Target, Excinuclease ABC subunit A from Neisseria: MGEGRKINNKGKNEAYMCSASAALNSKEAHEVLNPAIKVSYGSTGNQTLVSRQVANAVRKTPDETCQRAFLSAVKRFQSSAVKQNAKSVRLVSYFDKQTKGGSEYECHIGTWNSRVVLKGSLH

Starting design, an 88-residue minibinder: DEEREKAEEVLKERGITYTPDDEDNSFSFKTKGGNNFKVKWGIEKEGEKMINFYFTSPEGVTTLSVSLEAPKEAWQEILKEMDPLLEQ

The two are predicted to dock like this:
């Protein structure tokens, strides 16, 4: 499991940039994600959807709660793909409506919850 | 049961009329903006009983999740994020 790197420590919440590949290759990913729908991270096509996921942070490390929120967002895109007969999804970070390509996702951790926002396209 | 009662309490406190689906363990309704909203219980993750809130619009999906036994502050944080969605 890759460790996220902190990018903000202001106020009540901590912001991290976390490895998407570490999350996608994790044991949790193999247990929860649909292997029939390919996931590509780092760029999207033109017609996108947004998924905002909040996950429980209680009794979880930053890596655990961020990964849970990220994989939940990925799973929601996979579910959308199945419903529209798509075979793959292309995802990027979209926290605060800011598209960030590359290999990391942004995760914000408060006392009780973590948050991840992805933008993605179905193919 | 206690999960269903909590989900129902959240909606009734907000004056929401909803459609139950006991086979799906969910309550569903249209938001004020005409979008689909669902509250679902009976979900267990790592020994915790979870209640999920799903807001679906043409632009995407927002999912909020909270443990049934979460402290009041955690619930308040989730509900603060949920309430604007009810207007959409």
């Amino acid at each position: 499991m890759g460790e996220g790197r902190k990018i903000n420590n202001k106020g009540k919440n901590e912001a991290y940039m976390c490895s998407a590949s570490a999350a996608l290759n994790s044991k949790e990913a193999h247990e929860v994600l649909n292997p029939a729908i390919k996931v590509s991270y780092g760029s999207t096509g033109n017609q996108t959807l947004v998924s905002r996921q909040v996950a429980n942070a209680v009794r979880k490390t930053p890596d655990e709660t961020c990964q849970r929120a990220f994989l939940s967002a990925v799973k929601r895109f996979q579910s959308s793909a199945v419903k529209q007969n798509a075979k793959s999804v292309r995802l990027v970070s979209y926290f605060d409506k800011q598209t960030k390509g590359g290999s990391e996702y942004e995760c914000h951790i408060g006392t009780w919850n973590s948050r991840v926002v992805l933008k993605g396209s179905l193919h | 049961d206690e999960e269903r009662e909590k989900a129902e309490e959240v909606l009734k406190e907000r004056g929401i009329t909803y459609t139950p689906d006991d086979e799906d363990n969910s309550f569903s309704f249209k938001t004020k903006g005409g979008n689909n909203f669902k509250v679902k219980w009976g979900i267990e993750k790592e020994g915790e009983k979870m209640i999920n809130f799903y807001f679906t619009s043409p632009e995407g999906v927002t999912t909020l999740s909270v443990s049934l036994e979460a402290p009041k502050e955690a619930w308040q944080e989730i509900l603060k994020e949920m309430d604007p969605l009810l207007e959409q």

The site centres on an exposed target strand running from Leu49 to Asn56. Binder strand 5 pairs with it through the backbones of Val61 and Thr63, while Tyr54 on binder strand 4 rests against Arg76 of a target helix. Binder helix 2 meets target Trp112 and forms salt bridges with target Arg52 and Arg115. All structures and outcomes here are predictions from a structural model, plausible but untested by experiment.

## Variant 1: K45L+L64E+E73D

K45L+L64E+E73D leaves the design a weaker predicted binder than the start. Originally, binder Lys45 grazes target Arg68 from a loop, Leu64 on strand 5 lies against target Val54, and Glu73 on helix 2 leans on target Trp112. The variant has no reliable pose. Putting a carboxylate against a valine is a plausible cost, but the mutations cannot be judged separately.

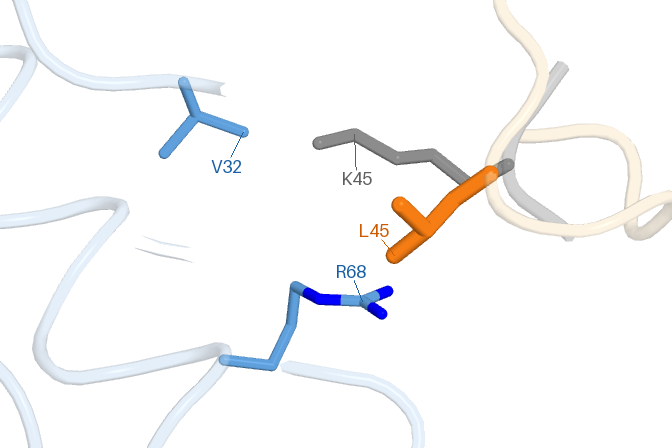
K45L laid onto the earlier pose, with the old side chain gray, the new one orange, and target Val32 and Arg68 blue. Dashes in these pictures mark polar contacts in a single prediction; the text counts only contacts that most of the models share.

## Variant 2: A74V

The A74V variant is predicted to associate less readily than the start, which remains the current lead. Binder Ala74, on helix 2, sets its methyl group against target Trp112. A branched valine may crowd that ring and suits a helix less well, though the model cannot place the variant firmly enough to show either effect.

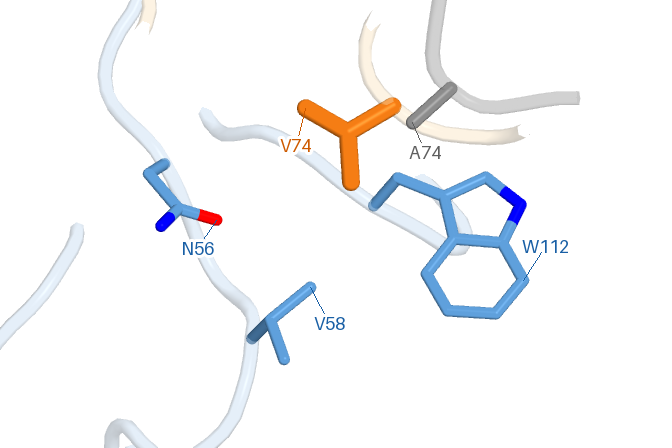
A74V with target Asn56, Val58 and Trp112.

## Variant 3: T62M

T62M pushes predicted binding downward. Binder Thr62 sits on strand 5 against target Arg52, and the methionine's contacts are uncertain because no dependable pose emerges. Threonine's branched side chain favors an extended backbone, so a long, flexible replacement may loosen the strand that pairs with the target.

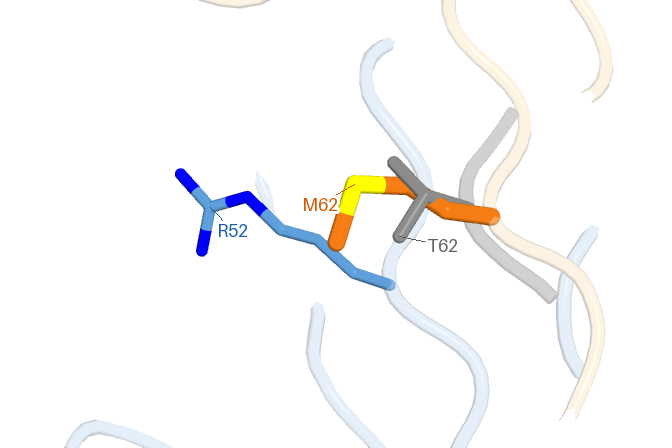
T62M laid onto the earlier pose, beside target Arg52.

## Variant 4: K45Y

Under K45Y, modelled binding to the target is worse. Binder Lys45 only brushes target Arg68, and swapping a positive charge near an arginine for a neutral ring might seem harmless. Yet the variant finds no convincing pose, and so slight an original contact does not explain the loss.

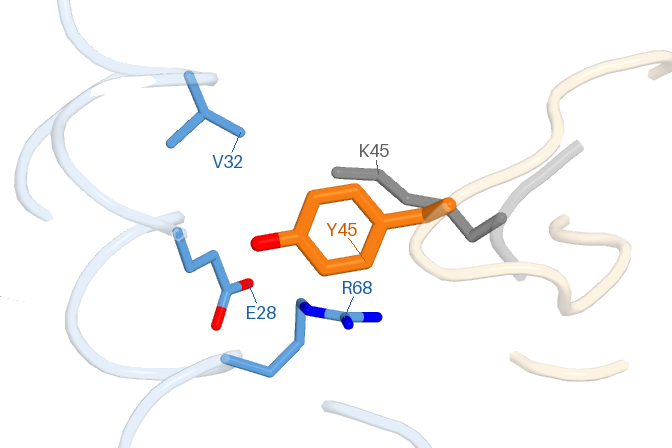
K45Y laid onto the earlier pose, near target Glu28, Val32 and Arg68.

## Variant 5: P71Y

With P71Y in place, predicted binding falls. Binder Pro71, in the loop before helix 2, rests on target Trp112, while the tyrosine variant cannot be placed with confidence. Proline stiffens a loop and fits compactly against an aromatic ring, and the bulkier tyrosine probably gives up both advantages. The start is still the current lead.

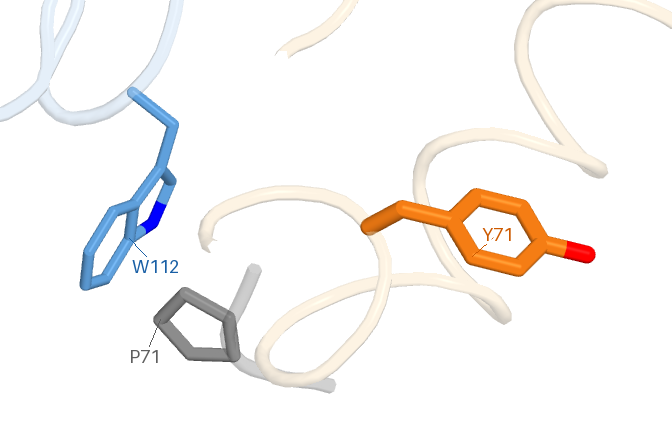
P71Y laid onto the earlier pose, beside target Trp112.

## Variant 6: V61L

The V61L variant's predicted affinity is higher than that of the current lead. Binder Val61, on strand 5, contributes backbone hydrogen bonds to target Val50 and Arg52. Leucine keeps these and adds packing against target Ser51 and Arg76, which suggests that its extra reach fills space between the target's strand and helix.

Nearby, binder Thr56 and the backbone of binder Thr62 gain hydrogen bonds to target Arg76, and binder Lys45 settles against target Arg68. In exchange, binder Glu59 loses its backbone bond to target Val50, and Thr62 its packing on target Arg52. V61L is carried forward.

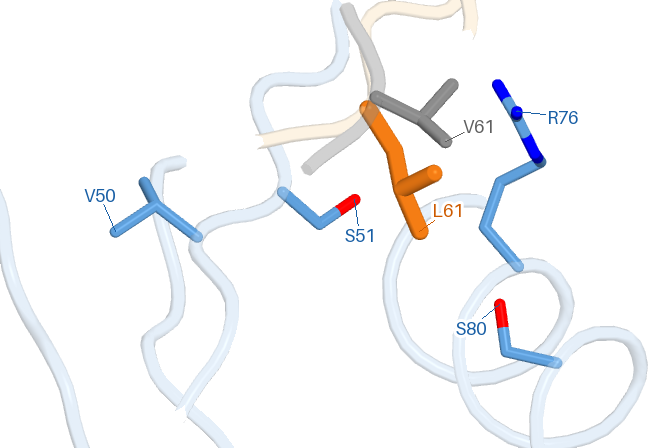
V61L among target Val50, Ser51, Arg76 and Ser80.

## Variant 7: T56D

T56D makes the design a stronger binder in the model. Binder Thr56, on strand 4, hydrogen-bonds to target Arg76, whereas aspartate forms salt bridges with target Arg76 and Lys83. A short acidic side chain seems well matched to this basic face of the target helix. The backbone of binder Phe55 also gains a hydrogen bond to Arg76, and binder Glu48 picks up a salt bridge to target Arg59. The current lead is now T56D+V61L.

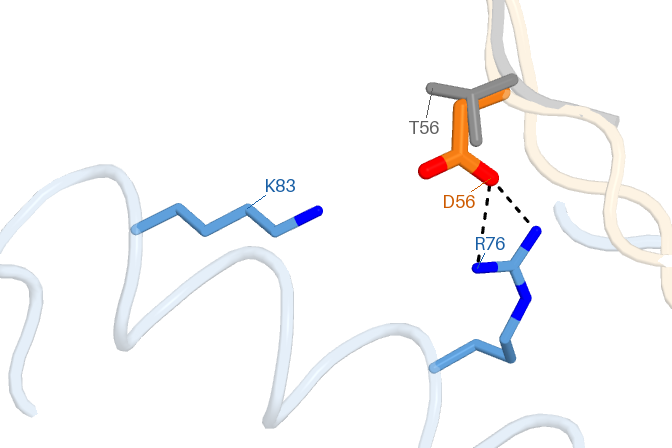
T56D with target Arg76 and Lys83.

## Variant 8: T63E

The T63E variant is expected to associate far less readily than the current lead. Binder Thr63 lies at the heart of the strand pairing, its backbone bonded to target Arg52 and Val54 and its hydroxyl to target Gln53 and Arg76. With glutamate there is no trustworthy pose. Despite the nearby arginines, a long charged side chain probably cannot fit where the small hydroxyl does.

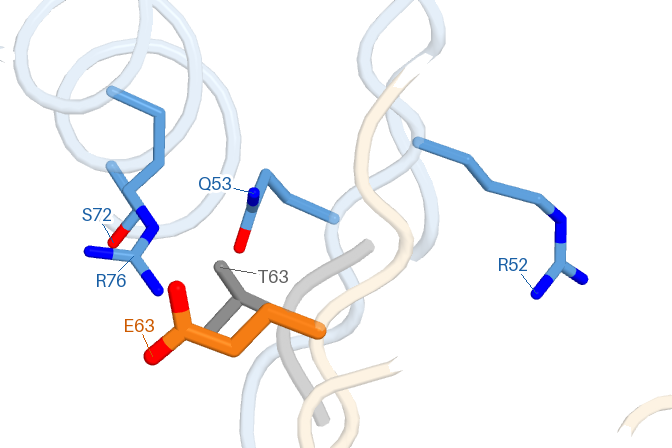
T63E among target Arg52, Gln53, Ser72 and Arg76.

## Variant 9: L64V

L64V pushes computed binding sharply downward. Binder Leu64, on strand 5, lies against target Val54, and valine keeps the same partner, so the contacts do not account for the size of the drop. The shorter side chain may fill this hydrophobic spot less completely, or give the binder's own fold less support.

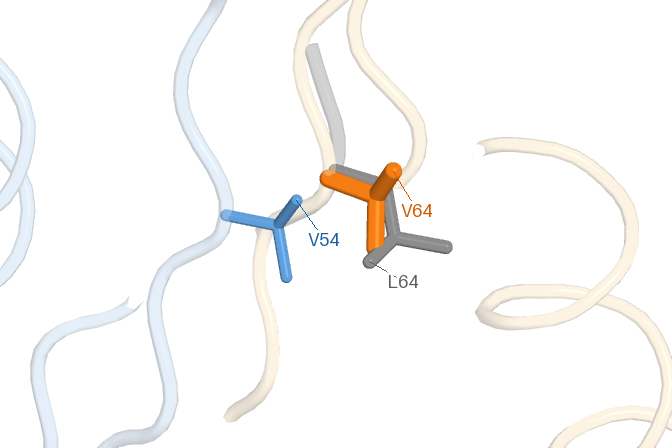
L64V beside target Val54.

## Variant 10: Y54F+G60E+Q76K

Under Y54F+G60E+Q76K, predicted binding is far better. Binder Gly60, on strand 5, hardly reaches target Leu49 and Val50, while the new glutamate forms a salt bridge with target Arg52. Binder Phe54 rests on target Arg76 as the tyrosine did, and binder position 76, on helix 2, has no lasting target contact before or after.

Elsewhere, binder Glu44 gains a salt bridge to target Arg68, and binder Lys45 no longer holds its like charge near that arginine. Binder Glu81 adds packing on target Arg52, while binder Glu48 loses its bridge to target Arg59. G60E offers the most direct explanation, but no variant isolates it. All three mutations join the current lead.

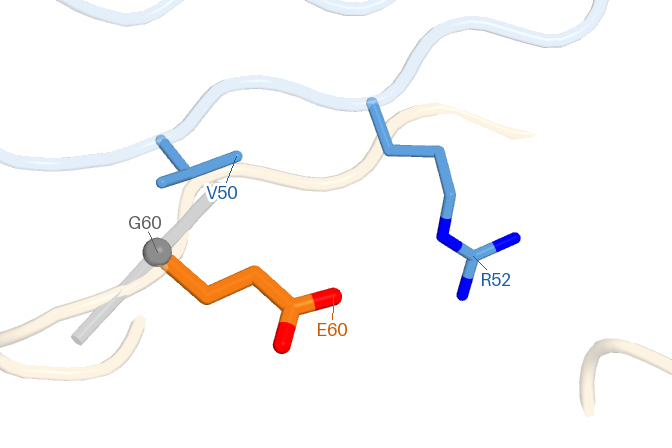
G60E with target Val50 and Arg52.

## Variant 11: K45R+L61F+L85Y

With K45R+L61F+L85Y in place, modelled binding falls steeply. In the current lead, binder Lys45 forms a salt bridge with target Glu31. Arginine pairs with target Glu28 instead and presses against the like charge of target Arg68. Binder Phe61 keeps the backbone bonds but trades leucine's contact with target Phe77 for target Leu49 and Ser80. Binder position 85, on helix 2, only skims target Arg52 either way. Charge repulsion and an oversized ring at position 61 are both possible causes.

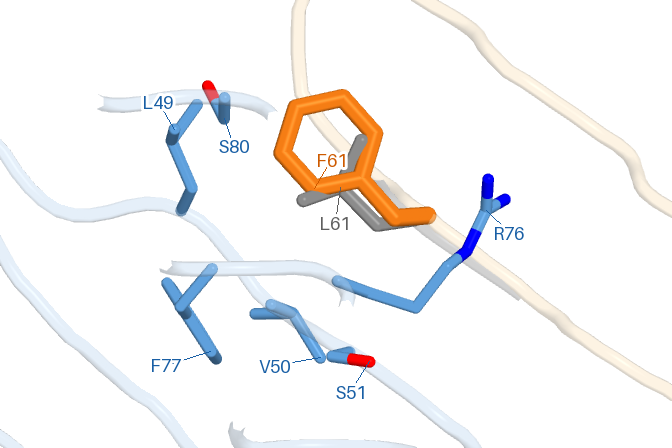
L61F among target Leu49, Val50, Ser51, Arg76, Phe77 and Ser80.

## Variant 12: E59R+S67P+E81Q

The E59R+S67P+E81Q variant's predicted affinity is about the same as the current lead's. Binder loop position 59 keeps its backbone bond to target Val50 despite the charge reversal. On helix 2, Gln81 gives up the glutamate's salt bridges to target Arg52 and Arg115, while Pro67 on strand 5 sits more closely against target Asn56 than serine did. Binder Thr63 and Ser65 add contacts with target Gln53, though binder Glu48 and Leu61 lose hydrogen bonds. Gains and losses may cancel, and the mutations are not kept.

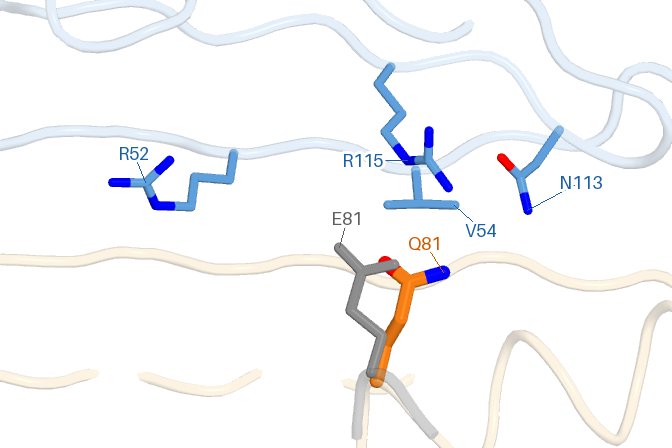
E81Q with target Arg52, Val54, Asn113 and Arg115.

## Variant 13: S65D

S65D leaves the design a much weaker predicted binder. Binder Ser65 extends the strand pairing through a backbone bond to target Val54. With aspartate the binder docks differently, and the new residue touches target Ala55, bonds to the backbone of target Asn56 and forms salt bridges with target Lys60 and Arg68. These attractive contacts apparently do not repay the loss of the original arrangement.

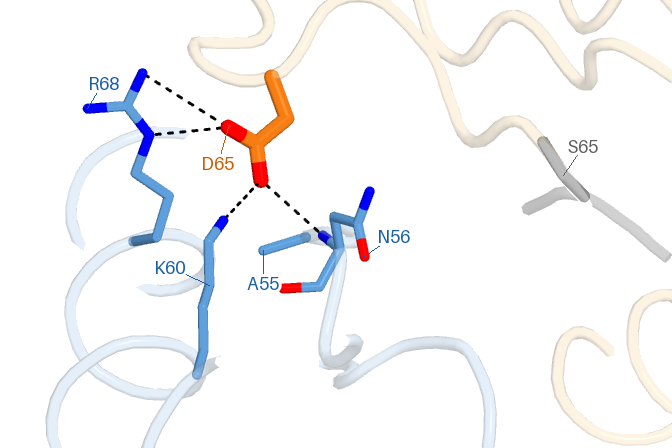
S65D with the old binder laid onto the new pose, near target Ala55, Asn56, Lys60 and Arg68.

## Variant 14: E59L+L61V+A74M

The E59L+L61V+A74M variant is computed to associate far less readily than the current lead. The pose changes, and binder position 59 leaves target Val50 to lie among target Val32, Arg68, Leu71, Ser72 and Lys75. Binder Val61 makes a backbone bond to target Asn56 in place of leucine's strand pairing and packing, and binder Met74 loses alanine's contact with target Trp112. Valine at 61 and extra bulk at 74 have each fared worse on their own, so both may contribute.

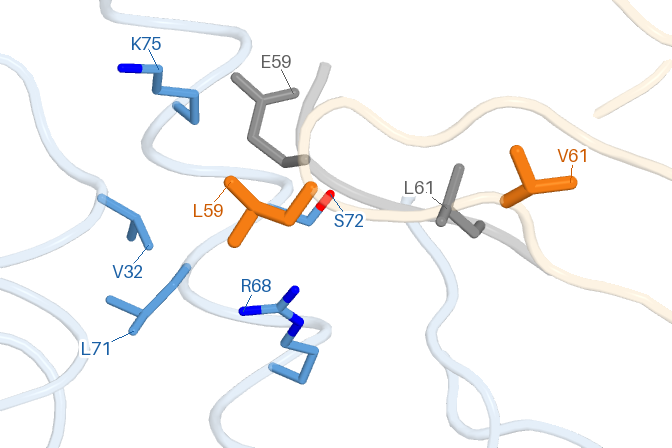
L61V and E59L with the old binder laid onto the new pose, near target Val32, Arg68, Leu71, Ser72 and Lys75.

## Variant 15: E59D

E59D moves predicted binding essentially nowhere. Glutamate and aspartate at this binder loop position make the same backbone hydrogen bond to target Val50. A main-chain contact probably asks little of the side chain, which also fits its survival with arginine there. The current lead keeps Glu59.

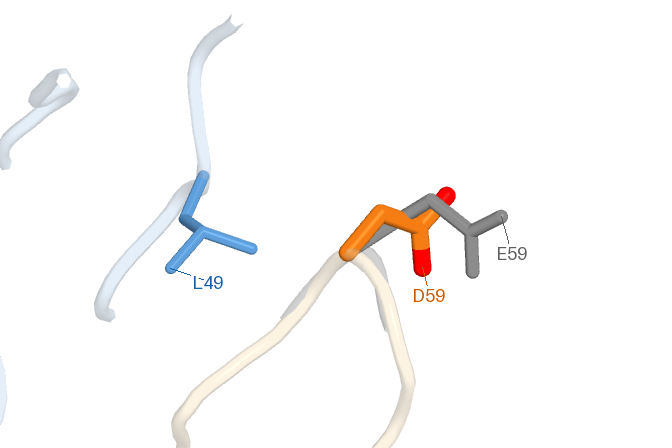
E59D beside target Leu49.

## Variant 16: T63I

Under T63I, computed binding is worse. Binder Ile63 preserves the backbone pairing with target Arg52 and Val54, but merely lies against target Gln53 and Arg76, where threonine makes hydrogen bonds. Among other shifts, binder Glu48 loses its hydrogen bond to target Asn56 and binder Met50 gains packing there. Isoleucine shares threonine's branching, so that shape may hold the strand in place while the missing hydroxyl accounts for the loss.

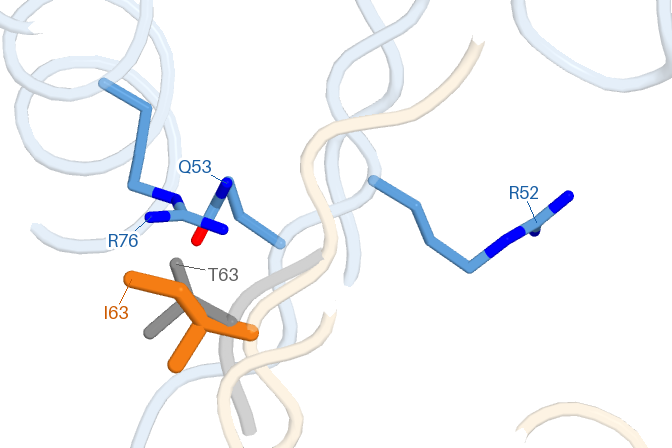
T63I with target Arg52, Gln53 and Arg76.

## Variant 17: T63N

With T63N in place, predicted binding falls a long way. The binder adopts another pose, in which Asn63 makes a backbone hydrogen bond to target Arg68, and threonine's bonds to the target strand and Arg76 are gone. Polarity alone seems insufficient. Taken with glutamate and isoleucine, this suggests that the position needs both a compact branched shape and a hydroxyl.

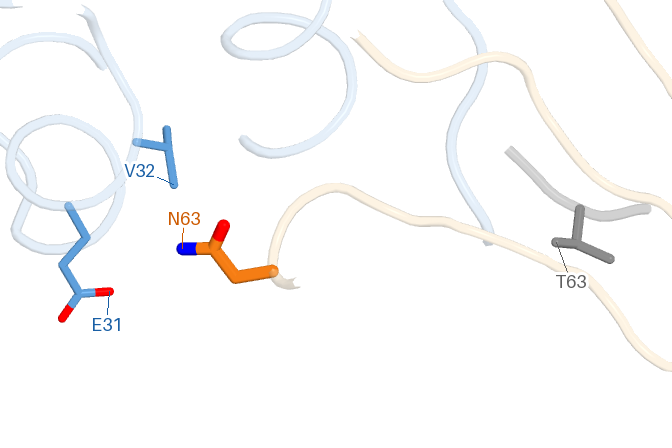
T63N with the old binder laid onto the new pose, near target Glu31 and Val32.

## Variant 18: K45V+D56L+E73I

The K45V+D56L+E73I variant's expected affinity is far lower than the current lead's. Binder Val45 loses lysine's salt bridge to target Glu31, and binder Leu56 only grazes target Arg76, where aspartate bridges to it and to target Lys83. Binder Ile73 still rests on target Trp112. The bridges from binder Glu44 to target Arg68 and from binder Glu60 to target Arg52 also disappear. Lost charge pairing is the likely cause, though each mutation's share is unknown.

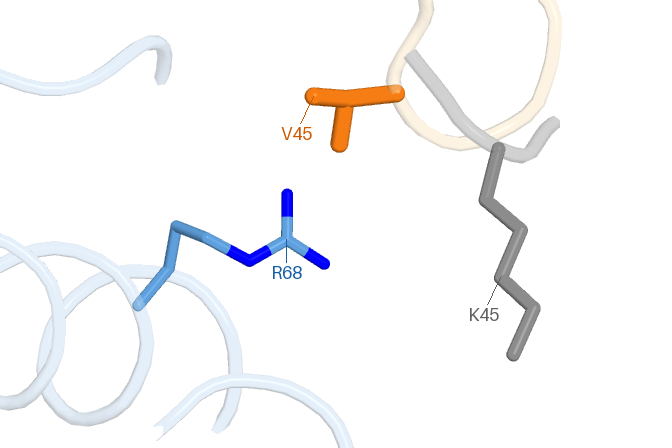
K45V with the old binder laid onto the new pose, near target Arg68.

## The best design

The best design overall is variant 10, which carries Y54F+T56D+G60E+V61L+Q76K. It is predicted to bind far better than the start, and its interface is modelled with confidence.

Final sequence: DEEREKAEEVLKERGITYTPDDEDNSFSFKTKGGNNFKVKWGIEKEGEKMINFFFDSPEELTTLSVSLEAPKEAWKEILKEMDPLLEQ

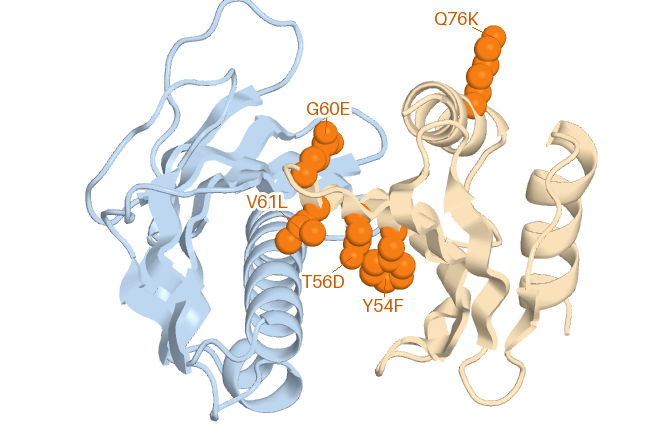
The whole final complex, with the target pale blue, the binder pale orange, and side chains that differ from the start as orange spheres.

## What this target wants

The predictions favor a binder strand that pairs with target Val50 to Val54 through the backbones of binder positions 59, 61, 63 and 65. Along it, they prefer leucine at 61 to reach target Ser51, Arg76 and Phe77, threonine at 62, threonine at 63 to bond with target Gln53 and Arg76, and leucine at 64 against target Val54. Serine fares much better than aspartate at 65, while position 59 tolerates other charged side chains.

Around the strand, the favored design answers a basic surface with acidic residues. Binder Asp56 meets target Arg76 and Lys83, binder Glu60 meets target Arg52, and binder Glu44 and Glu48 meet target Arg68 and Lys60 respectively. Of these, only Asp56 is tested alone. Binder Lys45 pairs with target Glu31, and binder Glu81 with target Arg52 and Arg115, although losing Glu81 is tolerated alongside other mutations. Against target Trp112, the model prefers the binder's compact Pro71 and Ala74.

The predictions argue against adding bulk at binder positions 71 and 74, shortening Leu61 or Leu64, replacing Thr63, or making positions 45 and 56 hydrophobic. They also disfavor acidic side chains in the middle of the paired strand, at 63, 65 and possibly 64. Negative charge appears to help where it can reach a basic partner while leaving the strand pairing intact.